Mutations in a minibinder against arsenate reductase

The target was an arsenate reductase from Actinomycetes, possibly just one domain of the protein. Its site was a mainly helical surface, where alanines and other nonpolar residues lay among charged side chains, bordered by the N-terminal segment and a short loop.

Target sequence: MDLPLADDWVTTACTLPTAEQPLRVAEFDAVFASSLRQLSRPDRSTAELRLSPPAGTSYGELRAVVADLTERETRCCSFFSFALADEGEHLLVRITVPPTQVAVLDALATRAQPPHE

Starting binder, 76 residues: MTDEEYEARIERIAREMEDSPLYRPAARRELRTLRLYLEKNRGDPEARREIYERQLAIMEYLRERYRAARRRAARQ

Backbone model:
């Protein structure tokens, strides 16, 4: 019996147990839905996310949540490289993958944007 | 666990996160996901059980992250 995990960026290239995959996806969804303001693709292997805290959340709280989440994701899927930078009141997150994982980055970027354009 | 018990637990967890701008949208999204999947699997009790277990695990995980973030903020 198959779980409904279609459209997740977690692929056979990720070595962690399948049961943990939906949990981190849900946490990324929380960050995307609450804080993502702009997503761009400087090239096929790179995505840049511009985040700002929602009303009622401090920048420091957002940064701490994102830093913890991305650190845990790197341990799970070592092909992700996350670089965090402060830009005024925005948090910039640069995600880089090897060329062989471009499809995974595409799936992440698709999931990060609203379901309907 | 009965369908009603699953739903009560999941809803209670979602309500706990309503005061968090970071976690409220995700909790609401997972409730919508639950409803969608249960509708798609009306006649399949085994699939419905797996859906409830999955969504409960996700909601409990989100709550754990929300509580950790709240504790961190309280120390600031």
């Amino acid at each position: 019996m198959d779980l409904p995990l279609a459209d997740d960026w977690v692929t056979t290239a990720c070595t962690l147990p399948t049961a943990e995959q939906p949990l981190r996806v849900a946490e990324f969804d929380a960050v995307f839905a609450s804080s993502l303001r702009q997503l761009s693709r400087p090239d096929r292997s790179t995505a840049e996310l511009r985040l700002s805290p929602p009303a009622g959340t401090s920048y420091g709280e957002l940064r701490a949540v994102v830093a913890d989440l991305t650190e845990r994701e790197t341990r799970c899927c070592s092909f992700f490289s996350f670089a965090l930078a402060d830009e005024g009141e925005h948090l910039l997150v640069r995600i880089t993958v090897p060329p062989t994982q471009v499809a995974v980055l595409d799936a992440l970027a698709t999931r990060a944007q609203p379901p309907h354009e | 666990m009965t369908d009603e018990e699953y739903e009560a637990r999941i809803e209670r967890i979602a309500r706990e996160m309503e005061d968090s701008p970071l976690y409220r949208p995700a909790a609401r999204r997972e409730l919508r996901t639950l409803r969608l999947y249960l509708e798609k699997n009306r006649g399949d009790p085994e699939a419905r059980r797996e859906i409830y277990e999955r969504q409960l695990a996700i909601m409990e995980y989100l709550r754990e992250r929300y509580r950790a973030a709240r504790r961190r903020a309280a120390r600031q």

At the start, binder helix 3 laid I58, Y61, L62 and R65 along target P22, L23, A26 and E27. Helix 2 met target D29, A30 and P4, and the loop before it reached the target loop around P54. All structures and binding effects described here were predicted by computation, and none was measured at the bench. Each mutant was compared with its parent, the best design up to that point.

R29K, in binder helix 2, left predicted binding about the same. Lysine kept arginine's salt bridge to target D29 and also packed against it, while staying near the like-charged target R111. Either positive side chain seemed to serve, and the parent kept arginine.

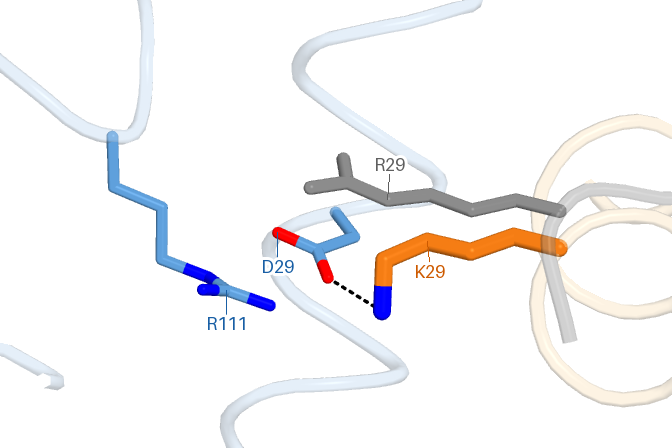
R29K beside target D29 and R111, with the old side chain gray, the new one orange and target residues blue. Each close-up shows one of several predicted models, with close polar atoms joined by dashes; only those that persist from model to model count as bonds in the text.

L22D, R54F and A57N together made predicted binding far weaker. Binder loop residue L22 had rested against target P54, T57 and E61, and in helix 3, R54 had lain against target P22 while A57 grazed L23. The mutant could not be placed reliably. Putting a charge where leucine had packed may have been costly, but the three effects could not be separated.

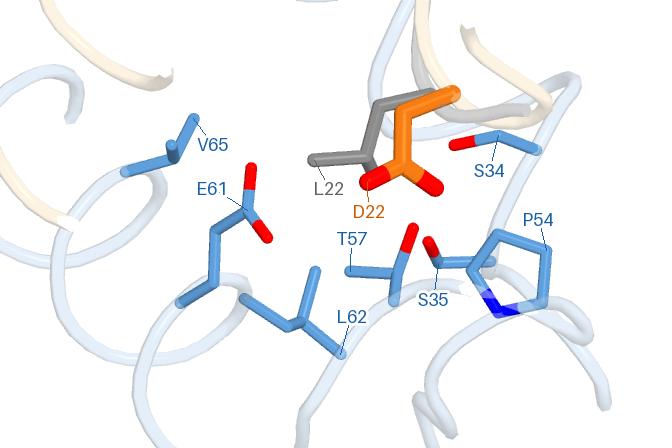
L22D overlaid on the parent's pose, near target P54, T57 and E61.

With Y37F, R54Q and Y61H, predicted binding was far stronger, and this mutant became the parent. Binder residue 37 lost its hydroxyl and moved from target P4 to L5, while Q54 only brushed target L3, L5 and P22. H61 kept tyrosine's packing against target L23 and E27 and its hydrogen bond to E27, but not the one to target R72. Target S34 gained a backbone hydrogen bond from binder L22 and contact with binder P25. This mutant alone could not show which mutation mattered.

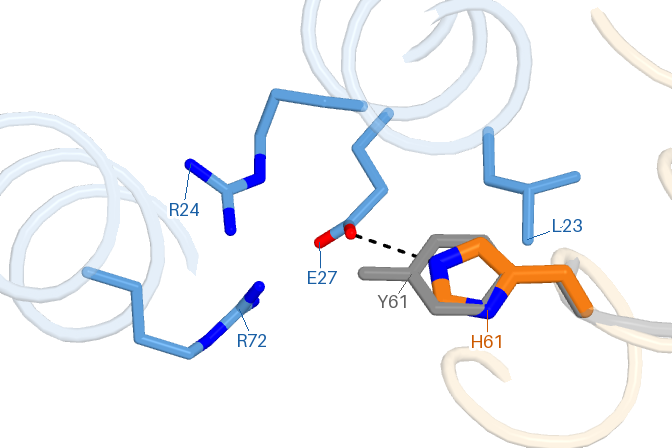
Y61H with target L23, R24, E27 and R72.

Combining L22R, E30S and H61Y greatly weakened predicted binding and left no dependable model of the complex. In the parent, binder L22 touched target V65, E30 sat near the similarly acidic target D29, and H61 bonded to target E27. Any relief from removing that repulsion was apparently outweighed.

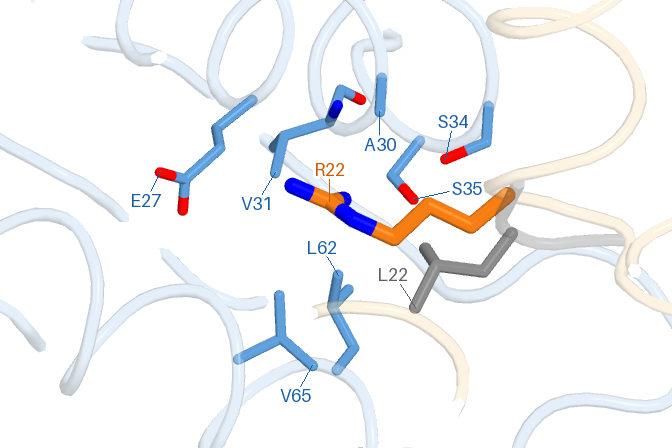
L22R overlaid on the parent's pose, near target S34 and V65.

T2S, H61Y and A69R also gave far weaker predicted binding. Binder T2 had no lasting contact, and A69 only grazed target E61 and V65. The mutant's position was too uncertain to read new contacts. It shared H61Y with the previous mutant, which cast suspicion on tyrosine without isolating it.

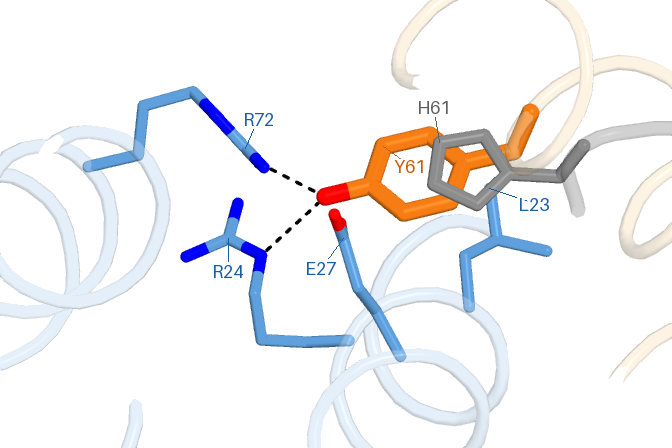
H61Y with target L23, R24, E27 and R72.

R29Y weakened predicted binding. The salt bridge to target D29 gave way to glancing contacts with target L5, D29 and R111, and binder Y23 and I58 lost their packing against target A30 and P22, respectively. The neutral ring seemed a poor substitute for the charge pair.

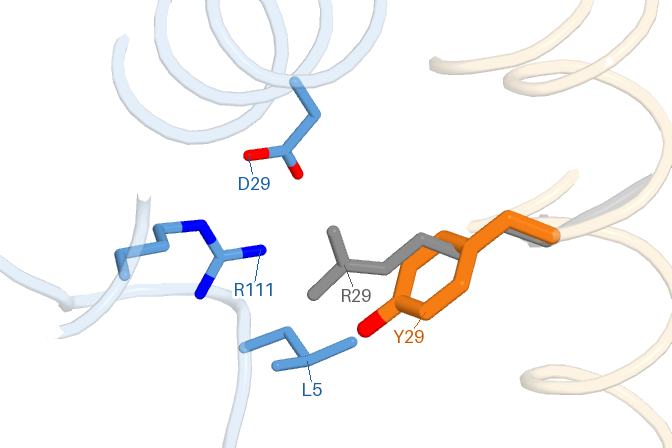
R29Y among target L5, D29 and R111.

A69L, in binder helix 3, strengthened predicted binding and was carried forward. Alanine had scarcely reached target E61 and V65, whereas leucine packed against E61. Glutamate has a nonpolar stretch beneath its charged tip, and the longer side chain probably helped by covering such surface.

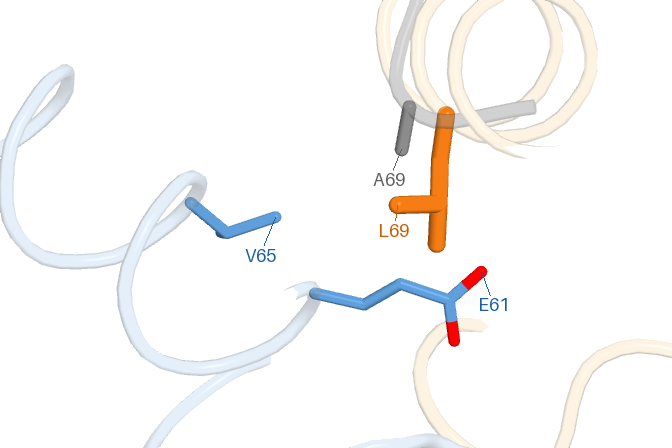
A69L beside target E61 and V65.

H61Y on its own made predicted binding far weaker. Tyrosine still touched target L23 and hydrogen-bonded to E27, and it added a bond to target R72, while binder Y23 gained one to E27. However, histidine's packing against E27 was gone. The smaller ring may simply have fitted better, despite making fewer hydrogen bonds. This reversal suggested that Y61H had contributed to the earlier gain.

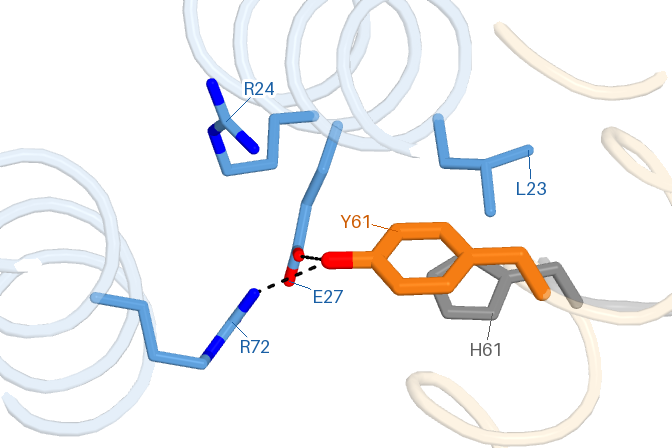
H61Y facing target L23, E27 and R72.

Predicted binding fell sharply with R65A. This helix 3 arginine had lain against target E27, though close to the positive target R72, and alanine made no lasting contact. A long, positive side chain beside the glutamate was apparently worth more than the nearby repulsion cost.

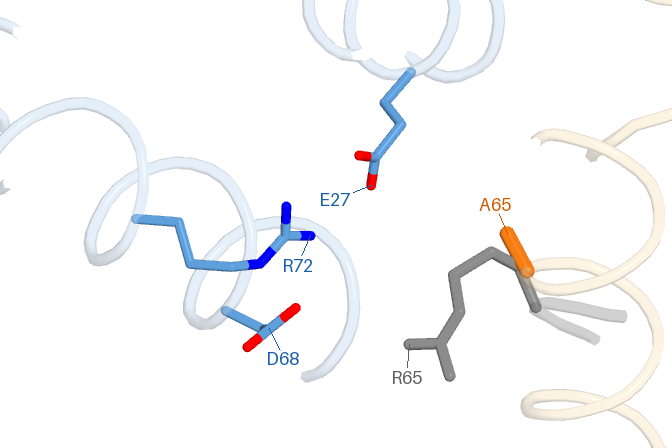
R65A with target E27, D68 and R72.

R29V gave much weaker predicted binding. Valine lost the salt bridge to target D29 and found no steady partner, and new contacts from binder L22 to target P54 and T57 did not compensate. Besides being short and neutral, valine branches close to the backbone, which tends to suit helices poorly.

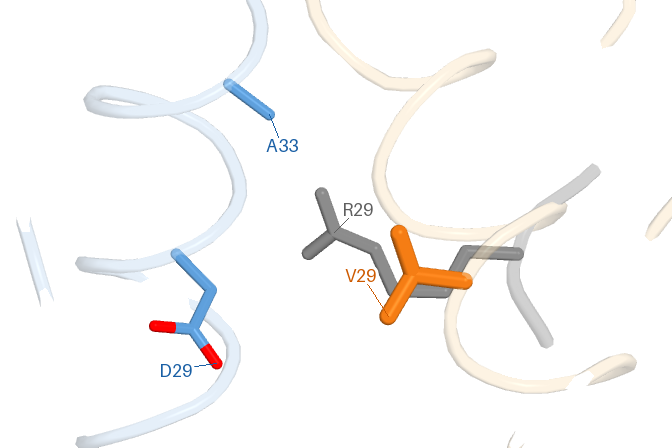
R29V near target D29 and A33.

The mutant carrying Y23V, E30D and I58V was predicted to bind far more weakly, with no trustworthy placement. Binder Y23 had covered target A30, I58 had covered target P22 and L23, and E30 had sat near target D29. All three side chains became smaller, plausibly sacrificing packing while keeping the unfavorable charge.

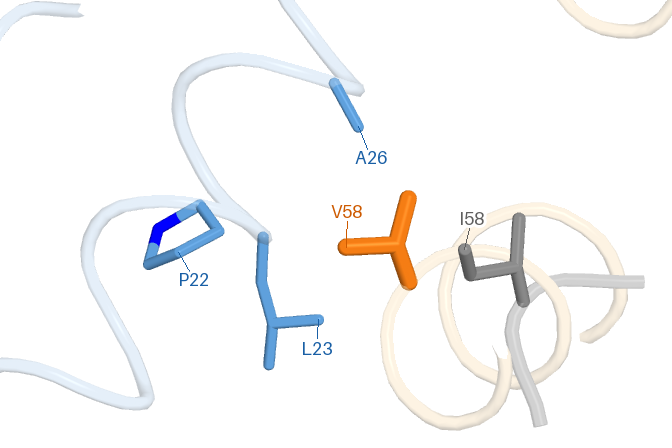
I58V beside target P22, L23 and A26.

With R29F, predicted binding was far weaker. Phenylalanine merely brushed target D29, where arginine had formed a salt bridge. Every neutral replacement tried here had lost ground while lysine had not, pointing to a need for positive charge on a long, flexible side chain.

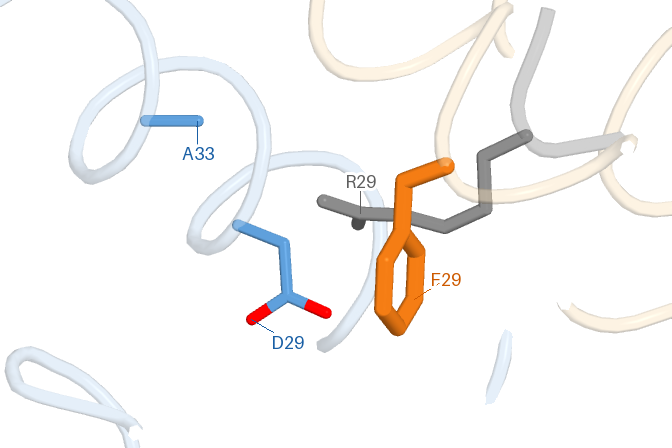
R29F near target D29 and A33.

Y23F, at the start of binder helix 2, greatly weakened predicted binding. Without its hydroxyl, the ring no longer stayed against target A30, although binder L22 and F37 gained packing elsewhere. No hydrogen bond from that hydroxyl to the target was seen in the parent, so the contacts did not explain the size of the loss.

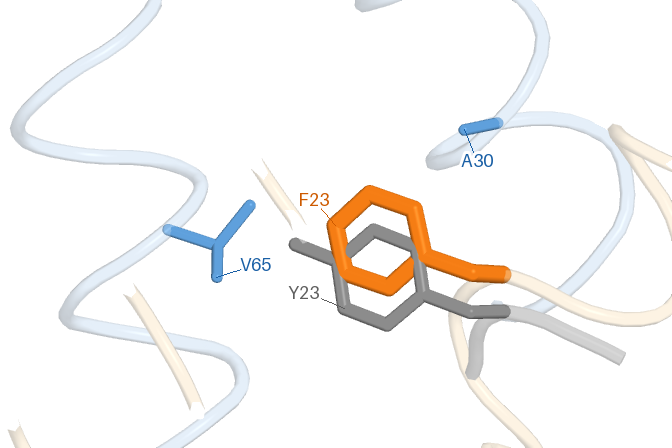
Y23F with target A30 and V65.

Together, E30I, A57L and H61M made predicted binding far weaker, and the binder shifted on the target. I30 grazed target A26, L57 met target A19, and M61 lay against target E20 and L23 without histidine's hydrogen bond to E27. Binder P21, Y23 and L62 lost packing, while L22 and R29 gained some. The added nonpolar side chains may have drawn the binder into a poorer alignment.

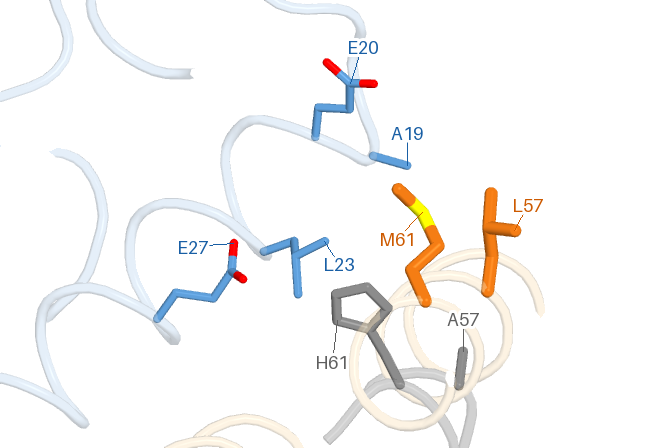
H61M and A57L with target A19, E20, L23 and E27.

A26T, R29F and H61Y produced a large drop in predicted binding, with no reliable arrangement of the two proteins. Binder A26 had sat against target A30, where threonine might be crowded. R29F and H61Y had each been damaging alone, however, so little could be concluded about A26T.

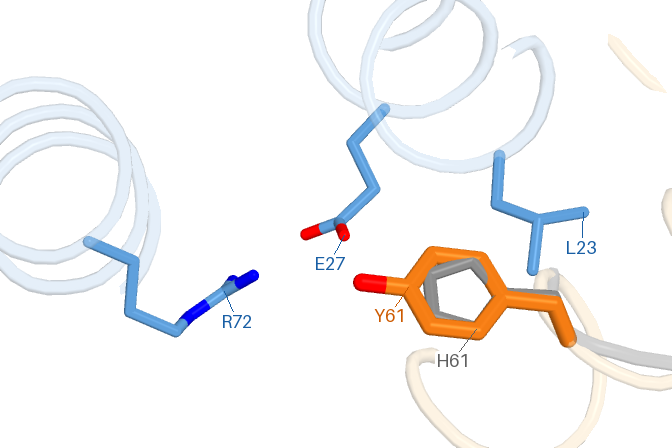
H61Y overlaid on the parent's pose, with target L23, E27 and R72.

Y52N, in binder helix 3, made predicted binding stronger and was kept. Neither side chain had a steady contact with the target, but binder T33 and F37 in helix 2 gained packing against target P4. The effect was presumably indirect, perhaps a change in how the binder's helices settled together.

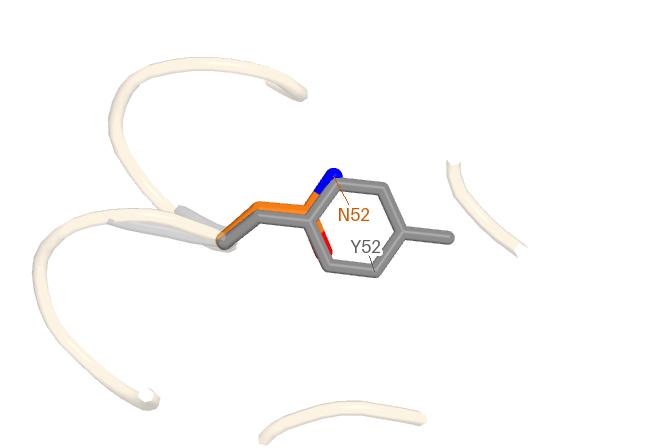
Y52N with the old binder overlaid on the new pose and no target residue near enough to draw.

I51N left predicted binding essentially unchanged and was not adopted. Binder I51 had only skimmed target D2 and L3, and asparagine had no stable contact. Binder T33 and F37 lost packing against target P4 and L3, while binder E30 no longer sat near target D29, so losses and relief may have balanced.

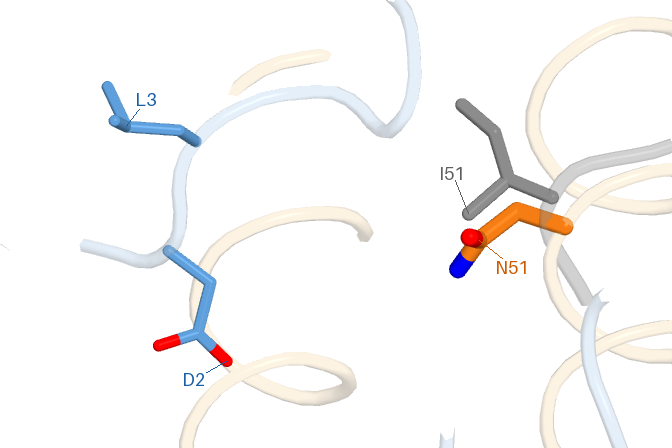
I51N near target D2 and L3.

D44N made no appreciable difference to predicted binding, and the parent stayed as it was. This binder loop position had no lasting contact with the target, with or without its charge.

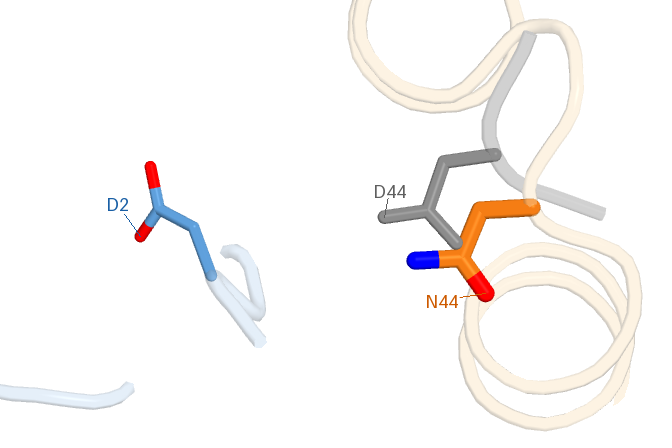
D44N with target D2.

Predicted binding was far weaker with R29Y, F37T and R65W. Binder Y29 had no steady partner, and T37 retained only P4 of the target D2, L3 and P4 that phenylalanine had covered. W65 kept contact with target E27, added target V65 and L69, and hydrogen-bonded to target D68, but binder Y23 and T33 lost their packing. Since R29Y had already hurt alone, tryptophan's own effect remained unknown.

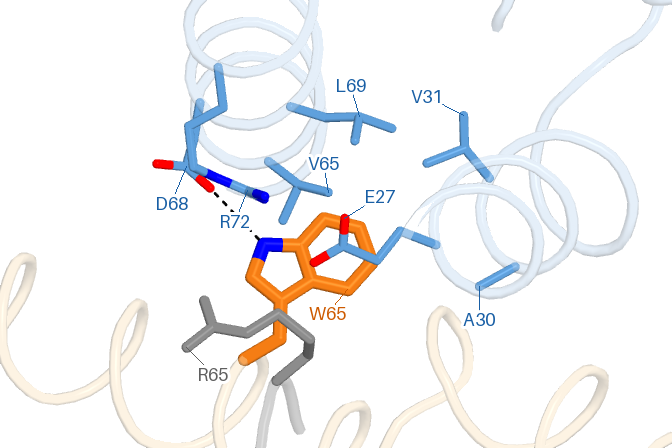
R65W among target E27, V65, D68, L69 and R72.

The best design carried Y37F, Y52N, R54Q, Y61H and A69L. Its predicted binding was far stronger than that of the starting binder, and its interface was modelled with confidence.

Final binder: MTDEEYEARIERIAREMEDSPLYRPAARRELRTLRLFLEKNRGDPEARREINEQQLAIMEHLRERYRALRRRAARQ

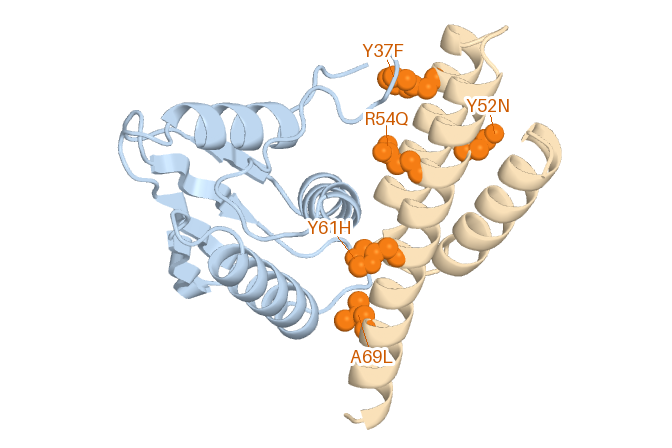
The final complex, with the target pale blue, the binder pale orange and side chains that differ from the start as orange spheres.

Against this target, the predictions favored a binder whose helix 3 placed nonpolar I58 and L62 on target P22 and A26, histidine at 61 against target L23 and E27, arginine at 65 alongside E27, and leucine at 69 against target E61 and V65. On helix 2 they favored tyrosine at 23 over target A30 and arginine or lysine at 29, although the salt bridge to target D29 was absent from the final model. Binder F37 covered the target's N-terminal segment, and P21, L22 and P25 held the region around target P54 and S34, though none was mutated alone. Away from direct contact, asparagine was preferred to tyrosine at binder position 52 and tolerated at 44 and 51. The changes to avoid, by these predictions, were tyrosine at 61, neutral residues at 29, alanine at 65 and loss of the hydroxyl at 23, with less certain evidence against a charge at 22.